Changes to a minibinder against a DUF937 protein

The target was a DUF937 domain-containing protein from Methylobacterium, possibly a single domain of it.

Target sequence: MSLLDSLGGSLGQMALKALPGIIQQVLPGGLNALLDQLRRSGYESQVNSWLGRGPNEPITADDLQKVLDNEQVRQMAAKLGIPVDQLFPTLAKTLPEAVDHHSPDGSLQVPKA

Starting binder sequence: SPEERRRAQIKEYAALAKPLIKFAERMLKKRPDLPEIARKVKKLKRRFKKHAGNLKMLAAIPLFALILVRQIIDQ

In silico complex, binder last:
Amino acid sequence: MSLLDSLGGSLGQMALKALPGIIQQVLPGGLNALLDQLRRSGYESQVNSWLGRGPNEPITADDLQKVLDNEQVRQMAAKLGIPVDQLFPTLAKTLPEAVDHHSPDGSLQVPKA
Amino acid sequence: SPEERRRAQIKEYAALAKPLIKFAERMLKKRPDLPEIARKVKKLKRRFKKHAGNLKMLAAIPLFALILVRQIIDQ
């Protein structure tokens, strides 16, 4: 059962809709830049599965941390009062669905900042 | 307009933050063994009230609420 399923239908859908904007406040470049960095770091298969049809391949908190944990992210999380070490487990449980939800035609459809 | 987009985002994040925090509070009523997480939820409520007009800070509230819900589930 995913984290978003645990919230129930209405609340889970609200969270799913808002996730790209929320991610943009913590991660520079938002969801688009995050996916580009994952591709460059060897996680292209996972990214393609989230954008494409069929089941989403999982990603781990450790994998996300290896790719996304840097000084800029740490400084932004600190300014926002978010524990950065807890961010990655939460992203791991939400990112595949968020990408899937916002890519109905196979490409990510989120507003650029 | 940019101002209308900012106001809409503030409303969206507030509308998500309230029920997420309530959801975490309901889970914690069943989990008196988790006082540290309960304290963090209380702090998050105060931050939500304090920063209701600040878009960047307000966007962090739903994210932190999701983090706390995940932590309660993982316990």
């Amino acid at each position: 059962m995913s984290l978003l399923d645990s919230l129930g239908g209405s609340l889970g859908q609200m969270a799913l809709k808002a996730l790209p904007g929320i991610i943009q406040q913590v991660l520079p470049g938002g969801l688009n830049a995050l996916l580009d960095q994952l591709r460059r770091s060897g996680y292209e298969s996972q990214v393609n599965s989230w954008l494409g049809r069929g089941p989403n391949e999982p990603i781990t908190a450790d994998d996300l941390q290896k790719v996304l944990d840097n000084e800029q992210v740490r400084q932004m999380a600190a300014k926002l009062g978010i524990p950065v070490d807890q961010l990655f487990p939460t992203l791991a449980k939400t990112l595949p669905e968020a990408v899937d939800h916002h890519s109905p035609d196979g490409s990510l459809q989120v507003p650029k900042a | 307009s940019p101002e209308e987009r900012r106001r809409a985002q503030i409303k969206e994040y507030a509308a998500l933050a309230k029920p997420l925090i309530k959801f975490a509070e309901r889970m914690l009523k069943k989990r008196p063994d988790l006082p540290e997480i309960a304290r963090k939820v209380k702090k998050l409520k105060r931050r939500f009230k304090k920063h209701a007009g600040n878009l960047k800070m307000l966007a962090a509230i739903p994210l932190f609420a999701l983090i706390l819900v995940r932590q309660i589930i993982d316990q």

All structures and outcomes below came from computation, and none was measured in an experiment.

1. The first design changed the binder from L to M at position 16 and from A to N at position 60. L16, in helix 1, had lain against target M14 and A15, and A60, in helix 3, against target L80 and I82. The design ranked far worse than the start. It gave no reliable pose, so new contacts could not be read. A larger, polar asparagine may have fitted poorly against two hydrophobic side chains, but the changes were not separated.

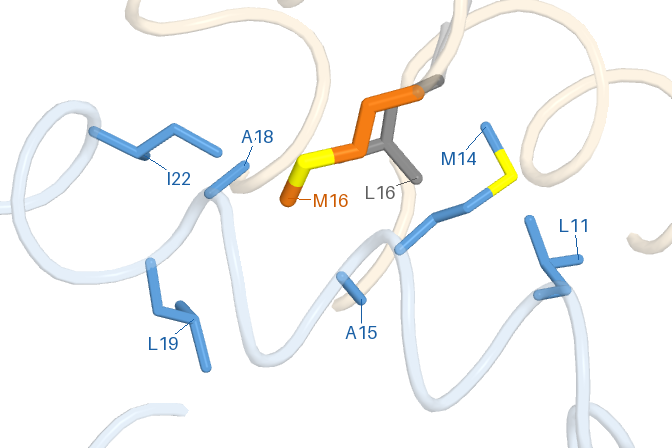
L to M at position 16, overlaid on the earlier pose near target M14 and A15, with the old side chain gray, the new one orange and target residues blue. Only one of the repeated predictions is pictured each time, with dashes for its possible hydrogen bonds; only those that persist from model to model count as bonds in the text.

2. Helix 1 took two changes, E to A at position 12 and L to V at position 16. E12 had touched target A18, and L16 target M14 and A15. Predicted affinity fell sharply. Binder A12 made no stable contact, V16 reached only target M14, and binder A60 lost target L80. The shorter side chains probably covered less of the target helix, though the share of each was unknown.

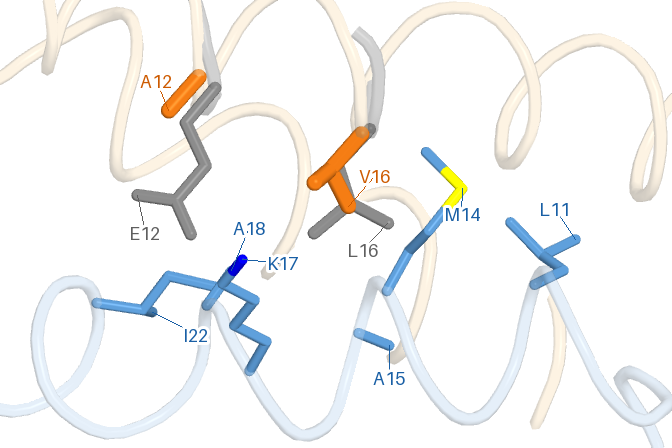
E to A at position 12 and L to V at position 16, near target M14, A15 and A18.

3. Two arginines were replaced, R to I at position 47 and R to F at position 70. R47, in helix 2, had hydrogen-bonded to the backbone of target L80 and G81. R70, in helix 3, had hydrogen-bonded to target Q86 and T90 and touched L3, P89 and K93. The design was predicted to bind far worse. The binder sat differently, with I47 against target M76 and K79, and F70 against target L7, A15, T90 and T94. Neither new side chain could form the old hydrogen bonds, which may have held the original orientation.

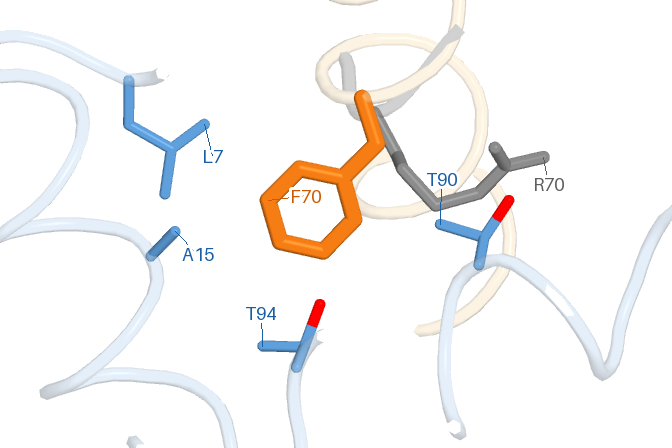
R to F at position 70, with the earlier binder overlaid on this design's pose near target L7, A15, T90 and T94.

4. The only change was A to R at position 60, where alanine had rested against target L80 and I82. This ranked far worse than the start, and the binder could not be placed with confidence. The site probably had little room for a long, charged side chain.

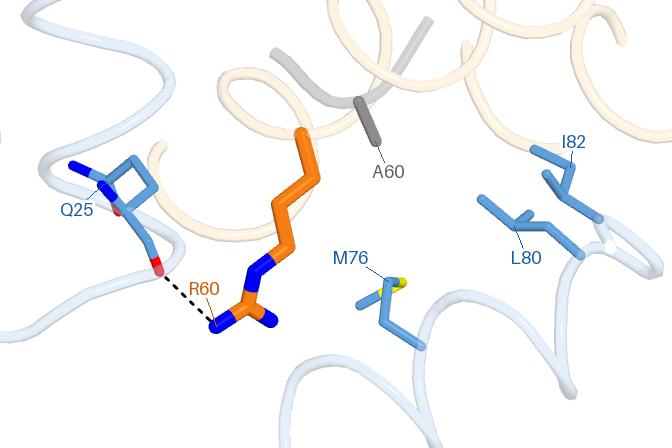
A to R at position 60, near target Q25, M76, L80 and I82.

5. Near the beginning of helix 1, the change was P to N at position 2. The proline had made no lasting contact with the target. Predicted affinity was essentially unchanged, and the start remained the best design so far. The asparagine also stayed off the interface, which probably explained the result. A salt bridge appeared elsewhere, between binder D74 and target K93, without evident benefit.

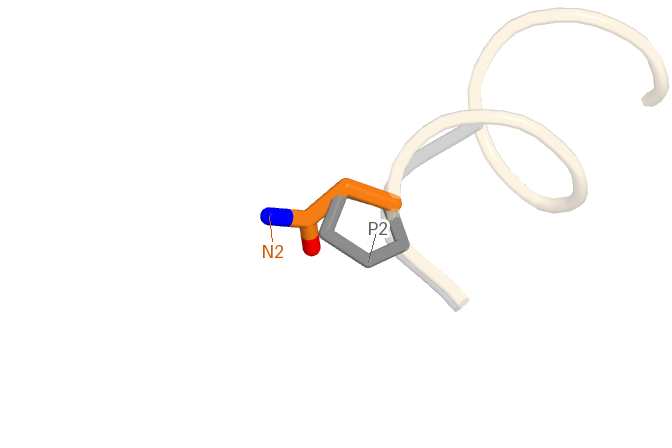
P to N at position 2, with no target residue near enough to draw.

6. This design combined F to A at position 23 with L to I at position 63. F23, in helix 1, had covered target L7 and L11, while L63, in helix 3, had sat among target I22, V26, I82 and L87. The pair was predicted to diminish binding greatly, and no dependable pose emerged. Removing the ring or moving the branch of the side chain could each have disrupted hydrophobic packing.

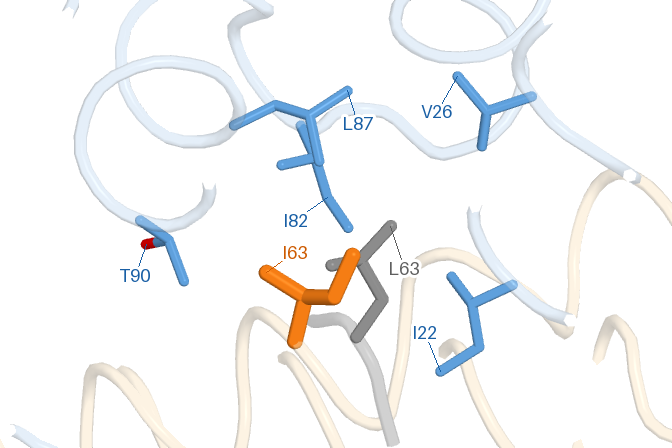
L to I at position 63, among target I22, V26, I82 and L87.

7. Next came R to W at position 47, replacing the arginine that had bonded to the backbone of target L80 and G81. The design ranked far worse. Tryptophan leaned on target K79 and L80 without those bonds. Binder F64 gained target M76 and A77, but binder M57 lost target L80, and binder A60 lost target L80 and I82. This suggested that the arginine had helped seat the binder at the start of the target loop.

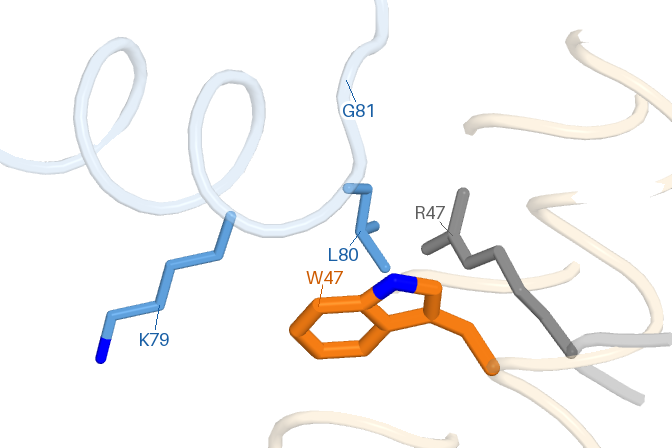
R to W at position 47, beside target K79, L80 and G81.

8. The same substitution was made in helix 3, R to W at position 70. The arginine had bonded to target Q86 and T90 and lain along L3, P89 and K93. Predicted affinity dropped steeply. Tryptophan kept only target L3 and K93, and binder L63 lost target V26. Aromatic bulk was apparently a poor replacement for hydrogen bonds to this partly polar surface.

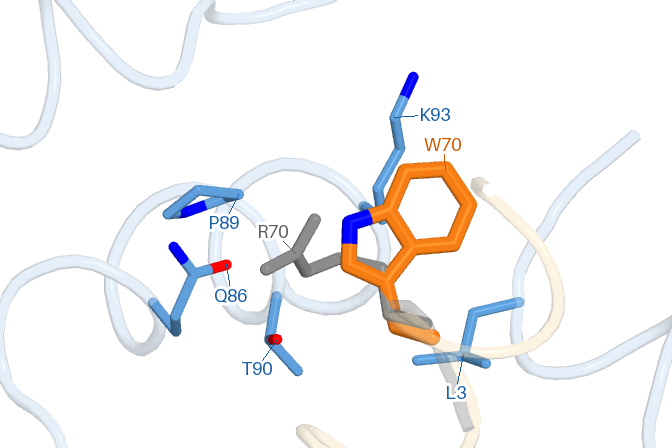
R to W at position 70, near target L3, Q86, T90 and K93.

9. The changes were I to V at position 67 and R to Q at position 70. I67 had packed against target Q86 and T90, the hydrogen-bond partners of binder R70. The design was predicted to bind worse than the start. Valine kept both contacts, but glutamine touched only target L3 and K93, and binder R47 lost its bond to target G81. The missing hydrogen bonds seemed the likelier cause, although the smaller valine may have contributed.

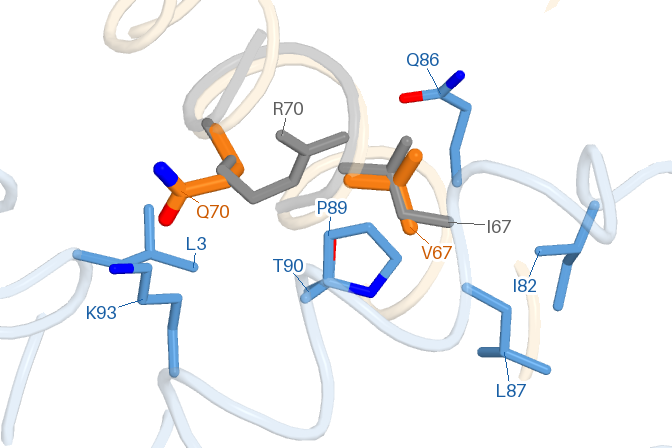
I to V at position 67 and R to Q at position 70, near target L3, Q86, T90 and K93.

10. Within helix 3, the change was P to S at position 62, where proline had contacted target I22. The design ranked better and became the best design so far. Serine only grazed target I22, but binder A59 now touched that residue, and binder Y13 bonded to its backbone and reached target G21. Binder M57 lost target L80. Proline tends to distort helices, so removing it may have let neighboring residues settle against the target.

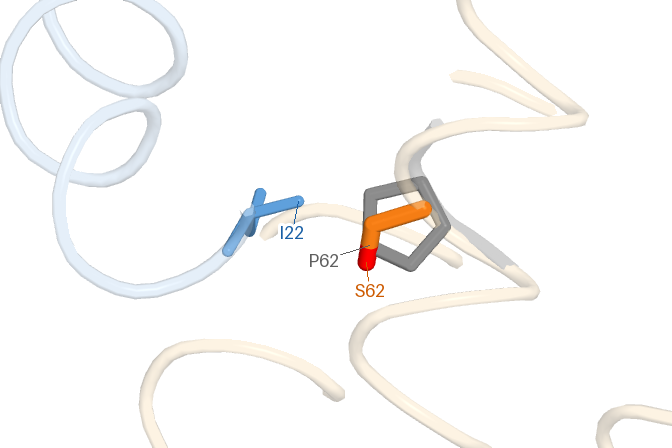
P to S at position 62, beside target I22.

11. With S62 carried forward, the next change was L to Y at position 66. This helix 3 leucine had touched target L3 and T90. Predicted affinity fell far below that of the best design so far. Tyrosine additionally reached target A15 and T94, but binder E12 lost target A18, and binder Y13 lost its newly gained contacts. The larger ring may have displaced helix 1.

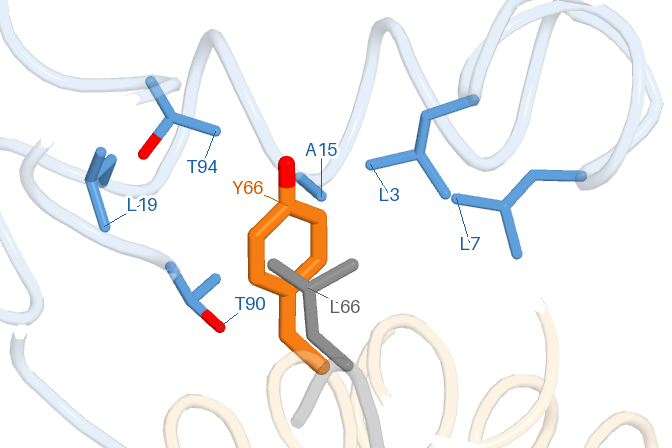
L to Y at position 66, near target L3, A15, T90 and T94.

12. This design paired R to D at position 70 with Q to N at position 71. Both old residues had hydrogen-bonded to target Q86, and the arginine also to target T90. It ranked about the same and was not kept. Aspartate bonded to target T90 and formed a salt bridge with K93, while asparagine kept the bond to target Q86. These polar contacts probably made the charge reversal tolerable.

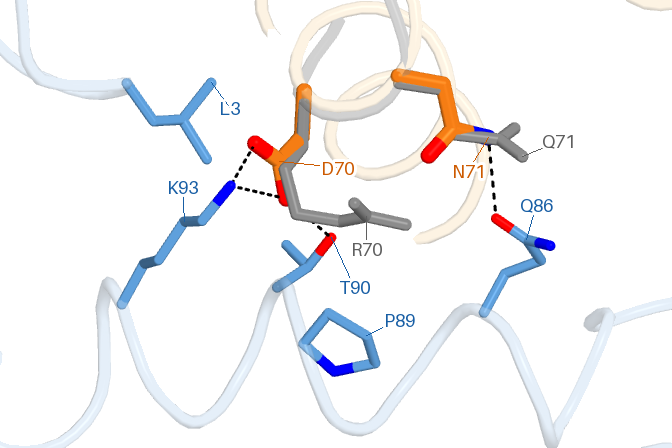
R to D at position 70 and Q to N at position 71, near target Q86, T90 and K93.

13. The changes were A to L at position 52 and L to M at position 63. A52, in a loop, had made no stable target contact, and L63 had touched target L87 in the best design so far. Together they were predicted to boost binding, and both were kept. Binder L52 stayed off the interface, M63 reached target I22, I82 and L87, and binder S62 packed against target I22. Flexible methionine plausibly fitted this hydrophobic patch better, though it was not tested alone.

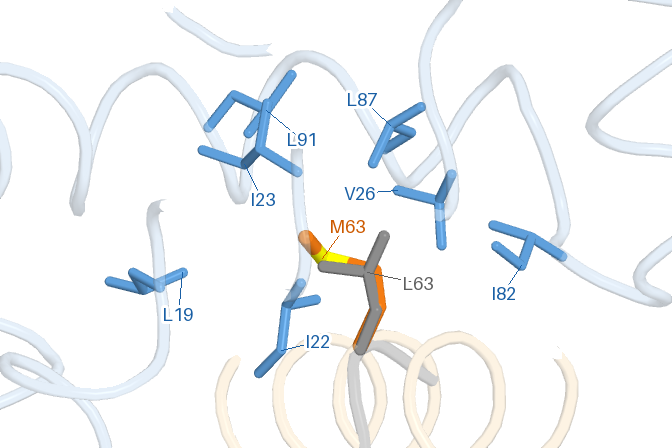
L to M at position 63, among target I22, V26, I82 and L87.

14. On that background came L to F at position 66, where leucine had only brushed target L3, L7, L19 and T90. The design ranked worse. Phenylalanine pressed against target L4, A15 and L19, so the contacts alone did not explain the decline. Taken with the tyrosine result, it suggested that an aromatic ring fitted poorly here.

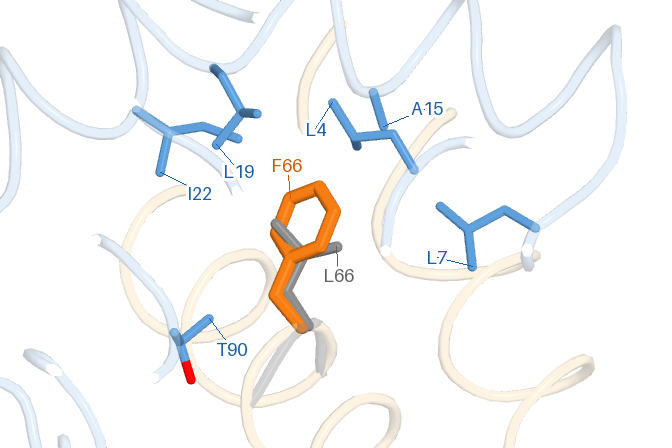
L to F at position 66, near target L4, A15 and L19.

15. This design carried Y to F at position 13 and K to A at position 43. Y13 had touched target G21 and I22, at this stage bonding to the G21 backbone, while binder K43, in helix 2, had no persistent target contact. Predicted affinity rose, and both changes were carried forward. F13 lay against target A18, G21 and I22, although binder M63 lost target I82. A plain ring may have suited this nonpolar surface, but helix-favoring alanine at position 43 could also have helped.

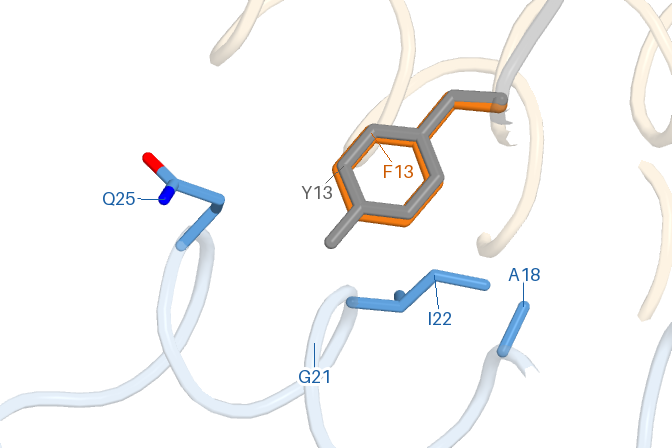
Y to F at position 13, beside target A18, G21 and I22.

16. Two leucines were replaced, L to S at position 20 and L to H at position 66. L20, in helix 1, had rested on target L7 and L11, and L66 had lightly contacted target L3, L7, L19 and T90. The design ranked far worse than the best design so far and yielded no trustworthy pose. Polar side chains probably suited this largely hydrophobic face poorly, though neither change was isolated.

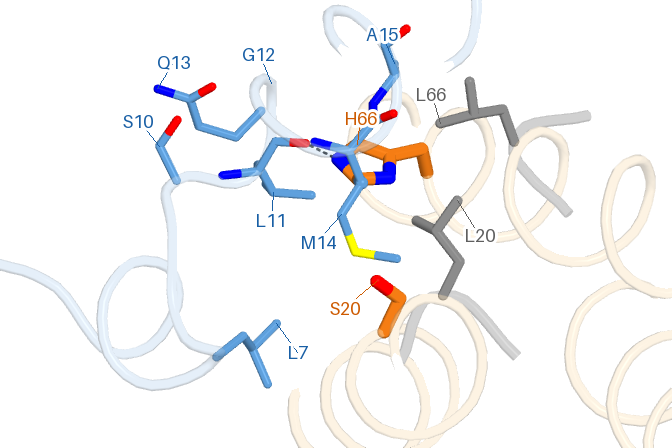
L to S at position 20 and L to H at position 66, near target L7, L11 and A15.

17. The change was A to D at position 60, where alanine still met target L80 and I82. The design was predicted to bind far worse. Aspartate touched only target L80, binder R47 lost both backbone bonds, and binder K56 left target L80 and lay near the like-charged target K79. As with asparagine and arginine, a larger polar group seemed to disturb a tight hydrophobic contact.

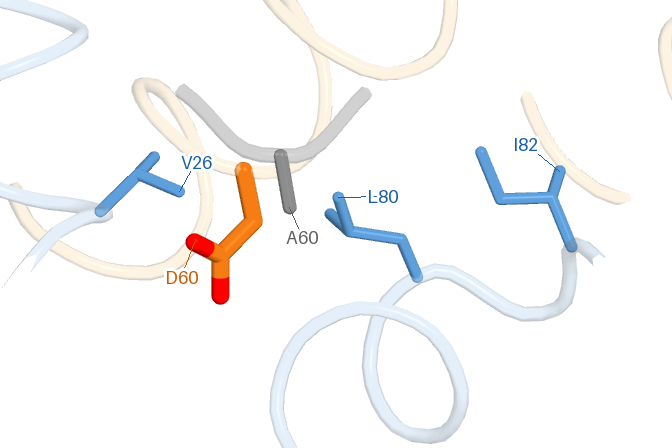
A to D at position 60, near target V26, L80 and I82.

Design 15 was the best overall, ranking far better than the start, with a confidently predicted interface. It carried Y to F at position 13, K to A at position 43, A to L at position 52, P to S at position 62 and L to M at position 63.

Final binder sequence: SPEERRRAQIKEFAALAKPLIKFAERMLKKRPDLPEIARKVKALKRRFKKHLGNLKMLAAISMFALILVRQIIDQ

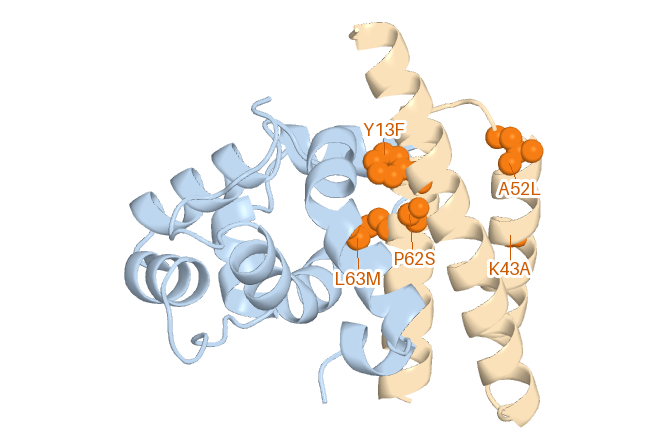
The final complex, with the target pale blue, the binder pale orange and side chains that differ from the start as orange spheres.

Against this target, the predictions favored a hydrophobic center with hydrogen bonds at its edges. In binder helix 1, F13, L16, L20 and F23 covered the nonpolar face running from target L7 to I22. Helix 3 did best with a small alanine at position 60, serine in place of proline at 62, flexible methionine at 63 and leucine at 66. Support for F13 and M63 came only from paired changes.

At the edges, the predictions favored binder R47 bonding to the backbone of target L80 and G81, and polar residues at positions 70 and 71 able to bond to target T90 and Q86. They disfavored tryptophan at 47 or 70, larger polar or charged residues at 60, aromatic rings at 66, and combinations that shortened the hydrophobic side chains of helix 1.